Scientist: The target is a PemK/MazF family toxin from a type II toxin-antitoxin system in Chromatiaceae, and the design is a 63-residue minibinder.

Target sequence: MFTGRPLPPLPPVVTEANWAAGFVHNCRQSLLLFGSNRSIPVPRRPVVEVRADGVRIVVLPCTSKTQSINLEFFELTPERIHWTRADAPRSYAFYRYETVPANALIGKKIGTMTHPARIDLMNWLKERY

Starting binder: MEGMTGEELYDKAYELLIEALQKGKLTEEEVKEIFKKLDSSKEITPELVEILKEVIKILEKKQ

Predicted complex (target, then binder):
Amino acid sequence: MFTGRPLPPLPPVVTEANWAAGFVHNCRQSLLLFGSNRSIPVPRRPVVEVRADGVRIVVLPCTSKTQSINLEFFELTPERIHWTRADAPRSYAFYRYETVPANALIGKKIGTMTHPARIDLMNWLKERY
Amino acid sequence: MEGMTGEELYDKAYELLIEALQKGKLTEEEVKEIFKKLDSSKEITPELVEILKEVIKILEKKQ
Repeated sequence: MFTGRPLPPLPPVVTEANWAAGFVHNCRQSLLLFGSNRSIPVPRRPVVEVRADGVRIVVLPCTSKTQSINLEFFELTPERIHWTRADAPRSYAFYRYETVPANALIGKKIGTMTHPARIDLMNWLKERY
Repeated sequence: MEGMTGEELYDKAYELLIEALQKGKLTEEEVKEIFKKLDSSKEITPELVEILKEVIKILEKKQ
């Protein structure tokens, strides 16, 4: 459980950038802390990709569970993201980044953020660290 | 790459990079070189546009 865990600093590839890469892939749940203690396990979870950092990717794990007013989540509204599927799920990216190997990302992208949203995400993220 | 904006070039380069990394097609040295090129500017400038085109060519050979 990550409650109470200190926030590690953002990697330099993130702090030195003005905008997130803004792609979304499904990611193997087994490589993510967020969602790892669900009573009903899921095999994969969408992640927003902030930046690649060597052979690893800095990601924000997502949930479809509606977040009440919650400063820990960035909402992926239809104005912020173009999903590759026609059924646009509600999705929220968690501010505690994780790093995963690229082969944890499953298949092709499932969403692409608009460029204004990539800038907004990066500013929002940096405000939390 | 004819007619692509700098933003479209970035997206293509990133998508190819992720695909290459997913498939284990890059050495550590190649990854470091590509990141150095991609991180050369904080904005999409004409110089970065030319670098993105170069990166895309490199990554397409890894397909």

Where does it sit?

Colleague: Its first two helices and a loop lie against the target's strands and neighbouring loops, including W19, F23, R51 and I57. These structures and binding outcomes are all in silico predictions from a model, with nothing measured. Each mutant is compared with the template, the best design so far.

Scientist: Take P46→D. The binder's P46, in helix 3, has no lasting contact with the target.

Colleague: It comes out ahead in the prediction and becomes the template. D46 makes no lasting contact either, though binder E19 gains a salt bridge to target K108. Any benefit is presumably indirect.

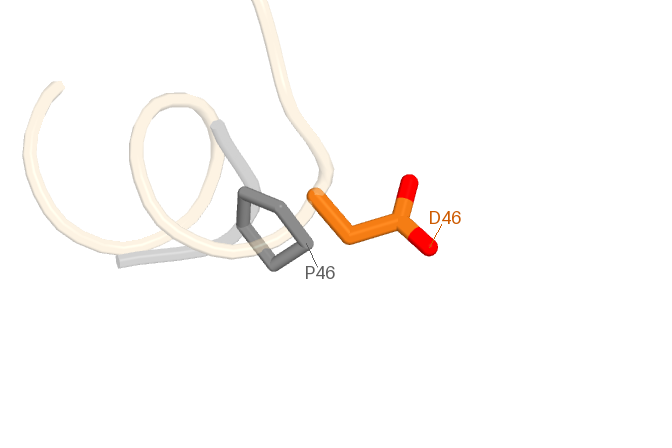
P46→D, with no target residue near enough to draw; close-ups show old side chains in gray, new ones in orange and target residues in blue. Throughout, dashed lines are the polar contacts of just the one model drawn; only those that persist from model to model count as bonds in the text.

Scientist: What about Y14→F in helix 1, where the tyrosine rests against target A21?

Colleague: That is less likely to bind, by the model, so Y14 stays. Phenylalanine touches the target's A21 and F23. It lacks the hydroxyl, but these contacts don't explain the setback.

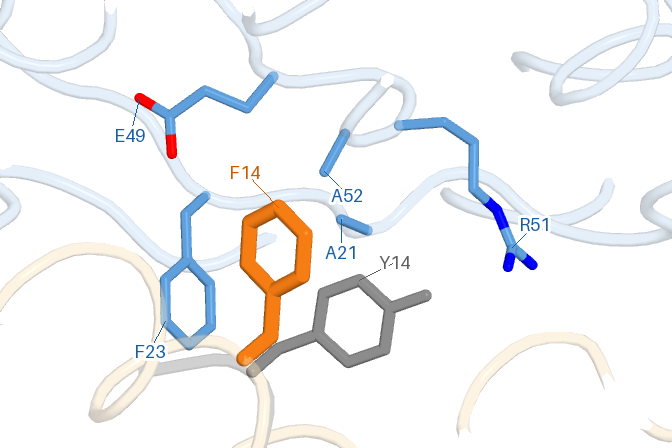
Y14→F beside target A21, F23, E49, R51 and A52.

Scientist: And E7→D/I44→V? E7 in helix 1 touches target H115, and the loop residue I44 touches target W19.

Colleague: The pair is predicted to destabilize the complex severely and is dropped. The model cannot place this binder reliably. Each side chain is a carbon shorter and may fall short of its partner, but neither can be blamed alone.

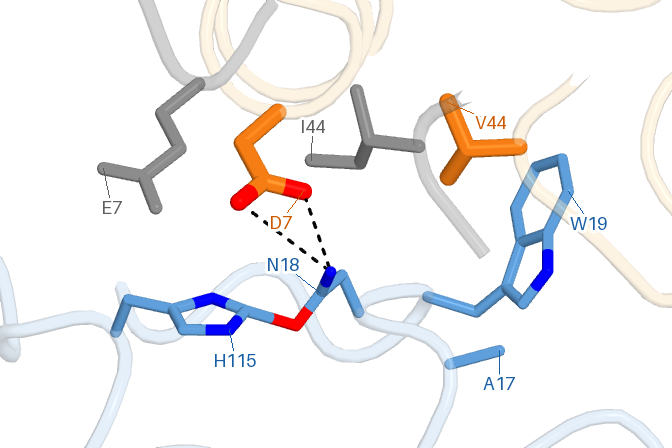
E7→D/I44→V with target A17, N18, W19 and H115.

Scientist: Q22 in helix 1 hydrogen-bonds to the target backbone at L105 and G107. How does Q22→W fare?

Colleague: It falls far behind in the prediction, with no dependable binding position, so Q22 remains. The rigid indole is probably too bulky for this spot.

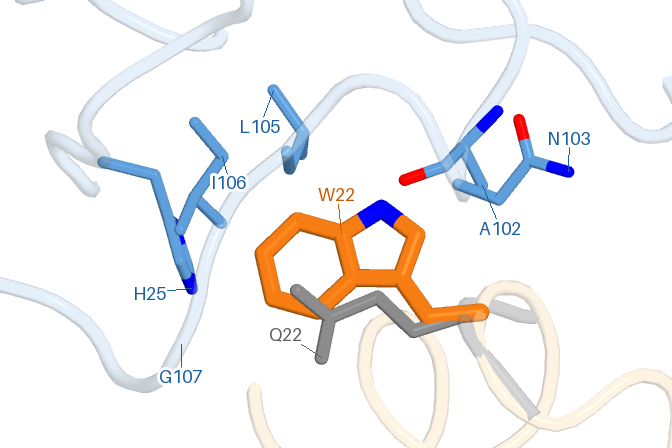
Q22→W overlaid on the template's pose, near target H25, A102, L105 and G107.

Scientist: Consider Y10→W, also in helix 1. The tyrosine lies against target W19 and hydrogen-bonds to target R51.

Colleague: By the model, this mutant is more likely to bind, and it takes over as template. W10 gives up the hydrogen bond but covers the target's W19, A21 and R51. A broad ring plausibly suits that mix of nonpolar surface and arginine. Elsewhere, binder F35 reaches target G54, while binder K42 leaves target N18.

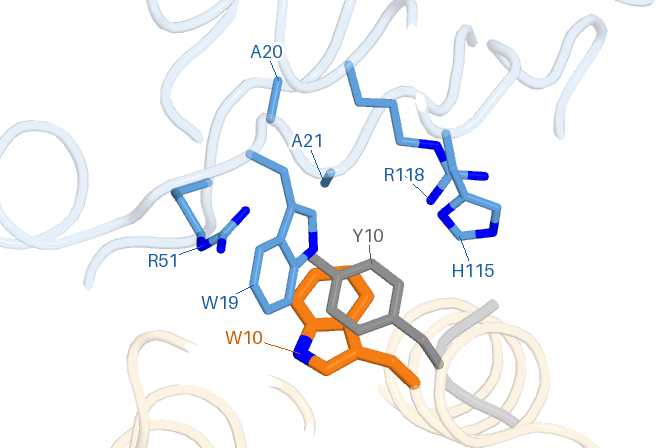
Y10→W among target W19, A21, R51, H115 and R118.

Scientist: What happens with Y14→N/F35→K? Y14 now touches target A21, F23 and E49, hydrogen-bonding to the last. F35 in helix 2 lies on target A52 and G54.

Colleague: Binding is far less likely, by the model, and neither mutation is kept. N14 retains only target F23, and K35 just grazes A52. Losing both rings probably leaves the interface underfilled, though their shares can't be separated.

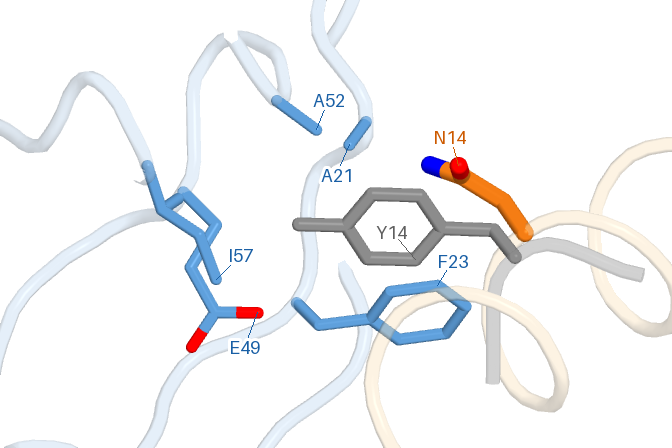
The Y14→N mutation with target A21, F23, E49, A52 and I57.

Scientist: And Y14→F on this template, with the same tyrosine contacts?

Colleague: It is predicted to destabilize the complex, so the template stands. The ring keeps target A21 and F23 but loses E49. The missing hydrogen bond may be the cost here.

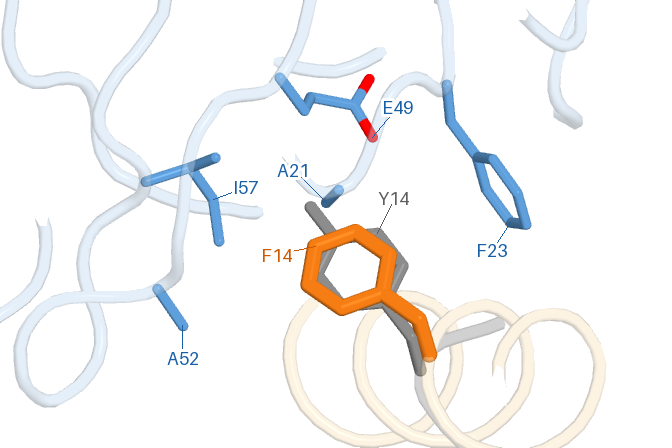
Y14→F near target A21, F23, E49, A52 and I57.

Scientist: How about F35→Q, replacing the ring that lies on target A52 and G54?

Colleague: That comes out ahead in the prediction and is carried forward. Q35 hydrogen-bonds to the backbone of both residues. Exposed backbone offers polar groups, which an amide can likely use better than a hydrocarbon ring.

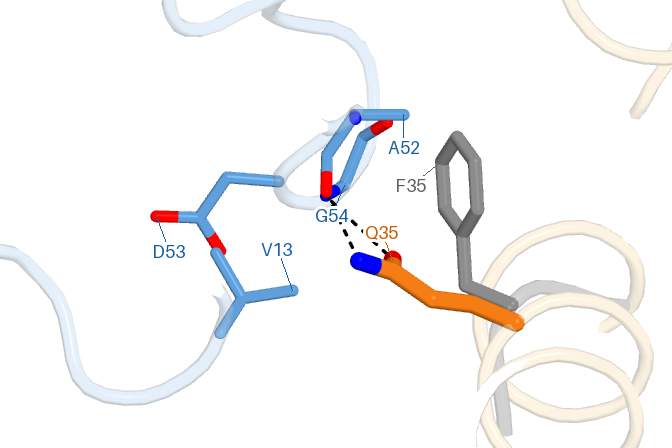
F35→Q beside target V13, A52, D53 and G54.

Scientist: With Q35 in place, Y14 touches target A21, F23, R51 and A52, and hydrogen-bonds to the A52 backbone. What does Y14→F do now?

Colleague: It comes out about level in the prediction, and Y14 stays. F14 keeps all but A52. Binder E28 gains contact with target G54 and a hydrogen bond to the V55 backbone, while Q35 loses its bond to G54. The hydroxyl's value seems to depend on its surroundings.

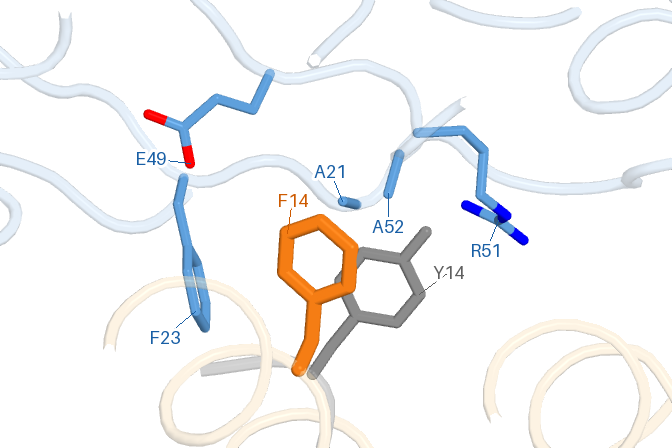
Y14→F with target A21, F23, E49, R51 and A52.

Scientist: And Y14→E, from those same contacts?

Colleague: The model makes it less likely to bind, so it is set aside. E14 still touches target A21 and F23 and forms a salt bridge with R51, but binder W10 loses A21 and R51. The charge pair apparently can't replace a ring that may also support its neighbour.

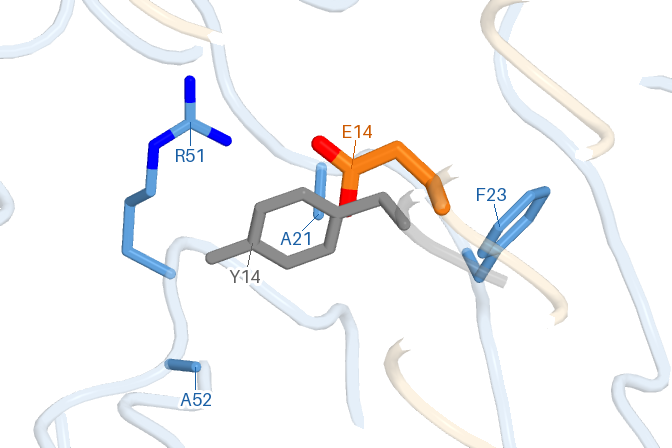
Y14→E facing target A21, F23, R51 and A52.

Scientist: E15 in helix 1 touches target F23 and K109, forming a salt bridge with the lysine. What of E15→W?

Colleague: It lands behind in the prediction, and E15 is retained. Tryptophan touches both and adds target H25, but the salt bridge goes, along with binder D11's contact with F23. A bulky ring may fit less well here than a flexible polar side chain.

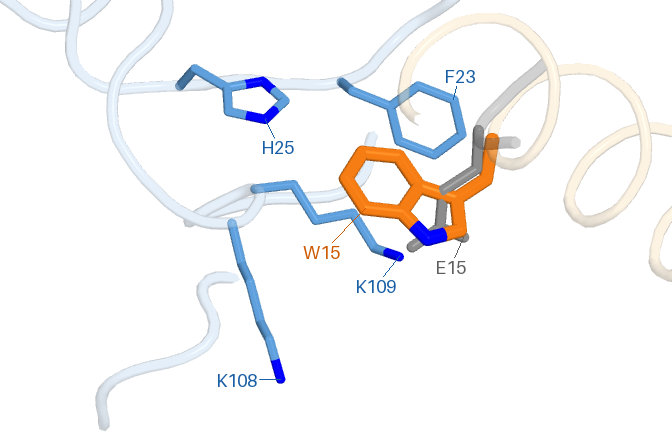
E15→W near target F23, H25, K108 and K109.

Scientist: What about I18→T in helix 1? The isoleucine nestles against target F23 and I57.

Colleague: A large destabilization is predicted, and the model finds no convincing arrangement of the complex. I18 stays. Threonine is smaller and polar, so it probably leaves a gap on a hydrophobic patch.

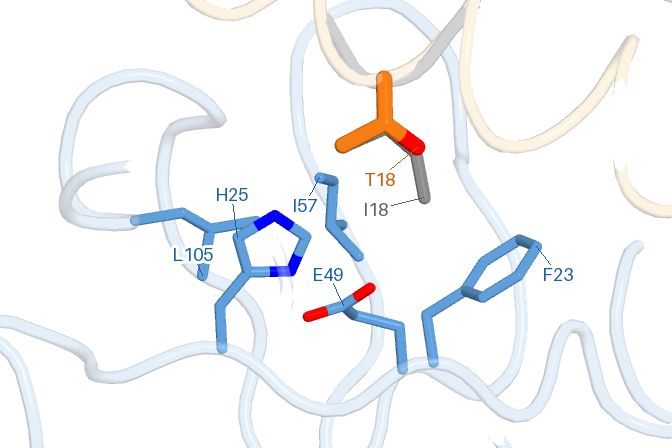
I18→T overlaid on the template's pose, with target F23, H25, E49, I57 and L105.

Scientist: Take Q22→M. The glutamine touches target L105 and hydrogen-bonds to the backbone there and at G107.

Colleague: By the model, it is about as likely to bind, so the template holds. M22 forms neither bond but touches target H25 and L105. Those bonds seem replaceable if the side chain stays slim and flexible, unlike tryptophan.

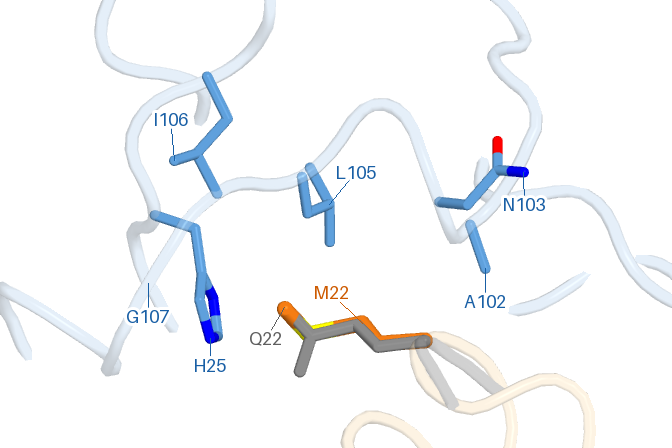
Q22→M beside target H25, A102, L105 and G107.

Scientist: And L17→M/Q35→R? L17 in helix 1 only brushes target A52, while Q35 bonds to the backbone of A52 and G54.

Colleague: Predicted stability is essentially unchanged, and neither is adopted. M17 remains marginal, and R35 trades the hydrogen bonds for contact with target V13. That may be an even exchange, though the pairing hides individual effects.

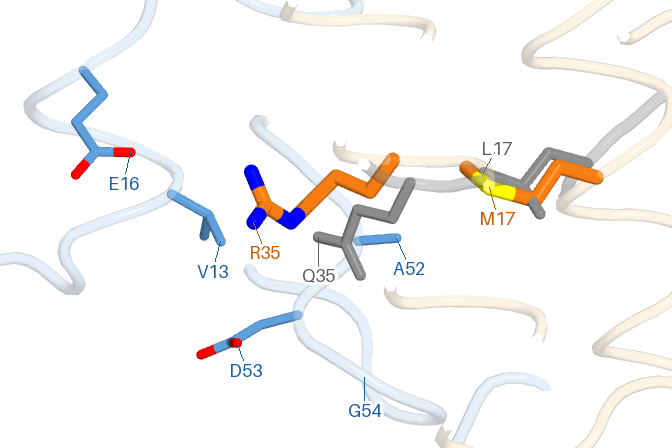
L17→M/Q35→R with target V13, E16, A52, D53 and G54.

Scientist: The binder's loop residue E43 skims target W19. How does E43→M do?

Colleague: It ties with the template in the prediction and isn't kept. Methionine hardly reaches W19 either, which suggests the position is peripheral.

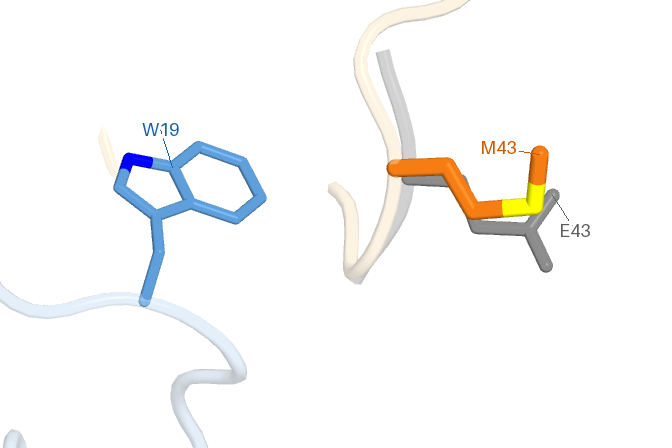
E43→M near target W19.

Scientist: What about D11→E/E15→Q in helix 1? Both touch target F23, with D11 salt-bridged to target R118 and E15 to K109.

Colleague: The pair is about equally likely to bind, by the model, leaving the template as it is. E11 keeps its contacts and adds target T112, while Q15 stays on F23 and hydrogen-bonds to K109. Keeping polar partners for both basic residues may be enough.

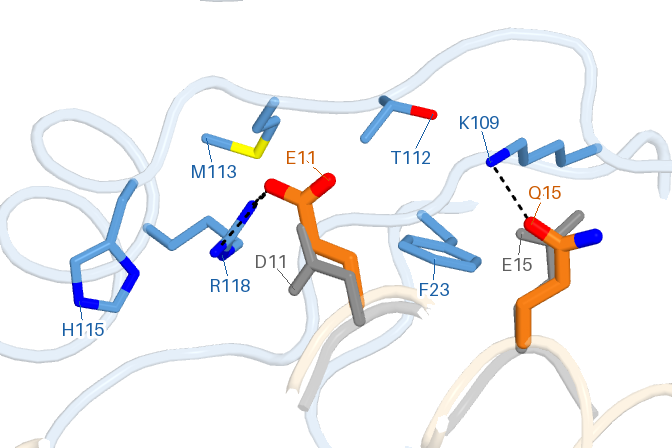
D11→E/E15→Q with target F23, K109, T112 and R118.

Scientist: And L21→I/Q35→N? L21 in helix 1 touches target V55, and Q35 bonds to the A52 and G54 backbone.

Colleague: Together they are predicted to stabilize the complex, and both are kept. I21 touches target V55 and A102. N35 keeps the A52 bond, loses G54 and meets V13. Binder Q22 moves its backbone bonding from L105 and G107 to A102, and E28 reaches G54. The helices may settle more snugly, but neither mutation can take the credit alone.

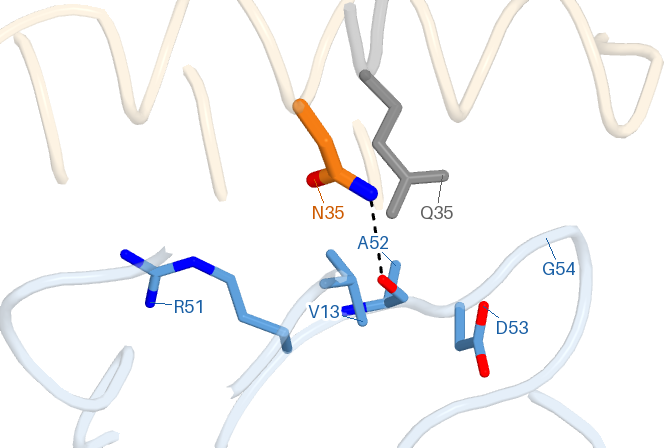
The Q35→N mutation beside target V13, R51, A52, D53 and G54.

Scientist: Which design is best overall?

Colleague: That last one, Y10→W/L21→I/F35→N/P46→D relative to the start. It comes out far ahead of the starting binder in the prediction, with a confidently modelled interface.

Final binder: MEGMTGEELWDKAYELLIEAIQKGKLTEEEVKEINKKLDSSKEITDELVEILKEVIKILEKKQ

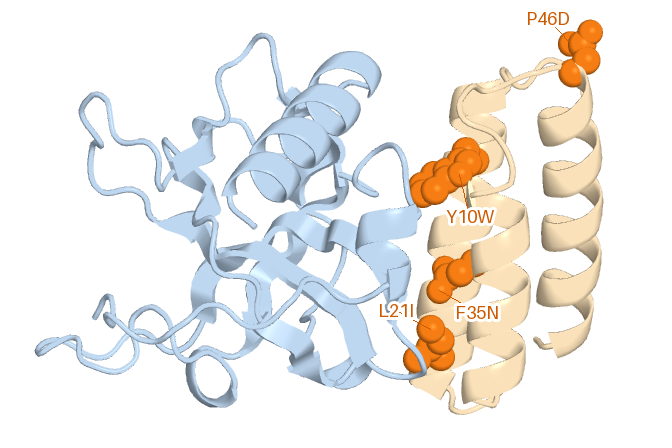
The final complex, with the target pale blue, the binder pale orange and side chains that differ from the start as orange spheres.

Scientist: So what does this target want from a binder?

Colleague: The predictions favor a nonpolar centre on helix 1: tryptophan at binder position 10 against target W19, A21 and R51, an aromatic at 14, preferably tyrosine, by A21, F23 and E49, and isoleucine at 18 against I57. An aliphatic residue at 21 covers V55.

Around that centre, they favor an acid at binder position 11 for target R118, an acid or possibly an amide at 15 for K109, and a slim side chain at 22. In helix 2, an amide at 35 suits the backbone around A52. Aspartate at 46 is favored without touching the target.

They disfavor tryptophan at 15 or 22, removing the ring at 14, a small polar residue at 18, and shortening 7 and 44 together.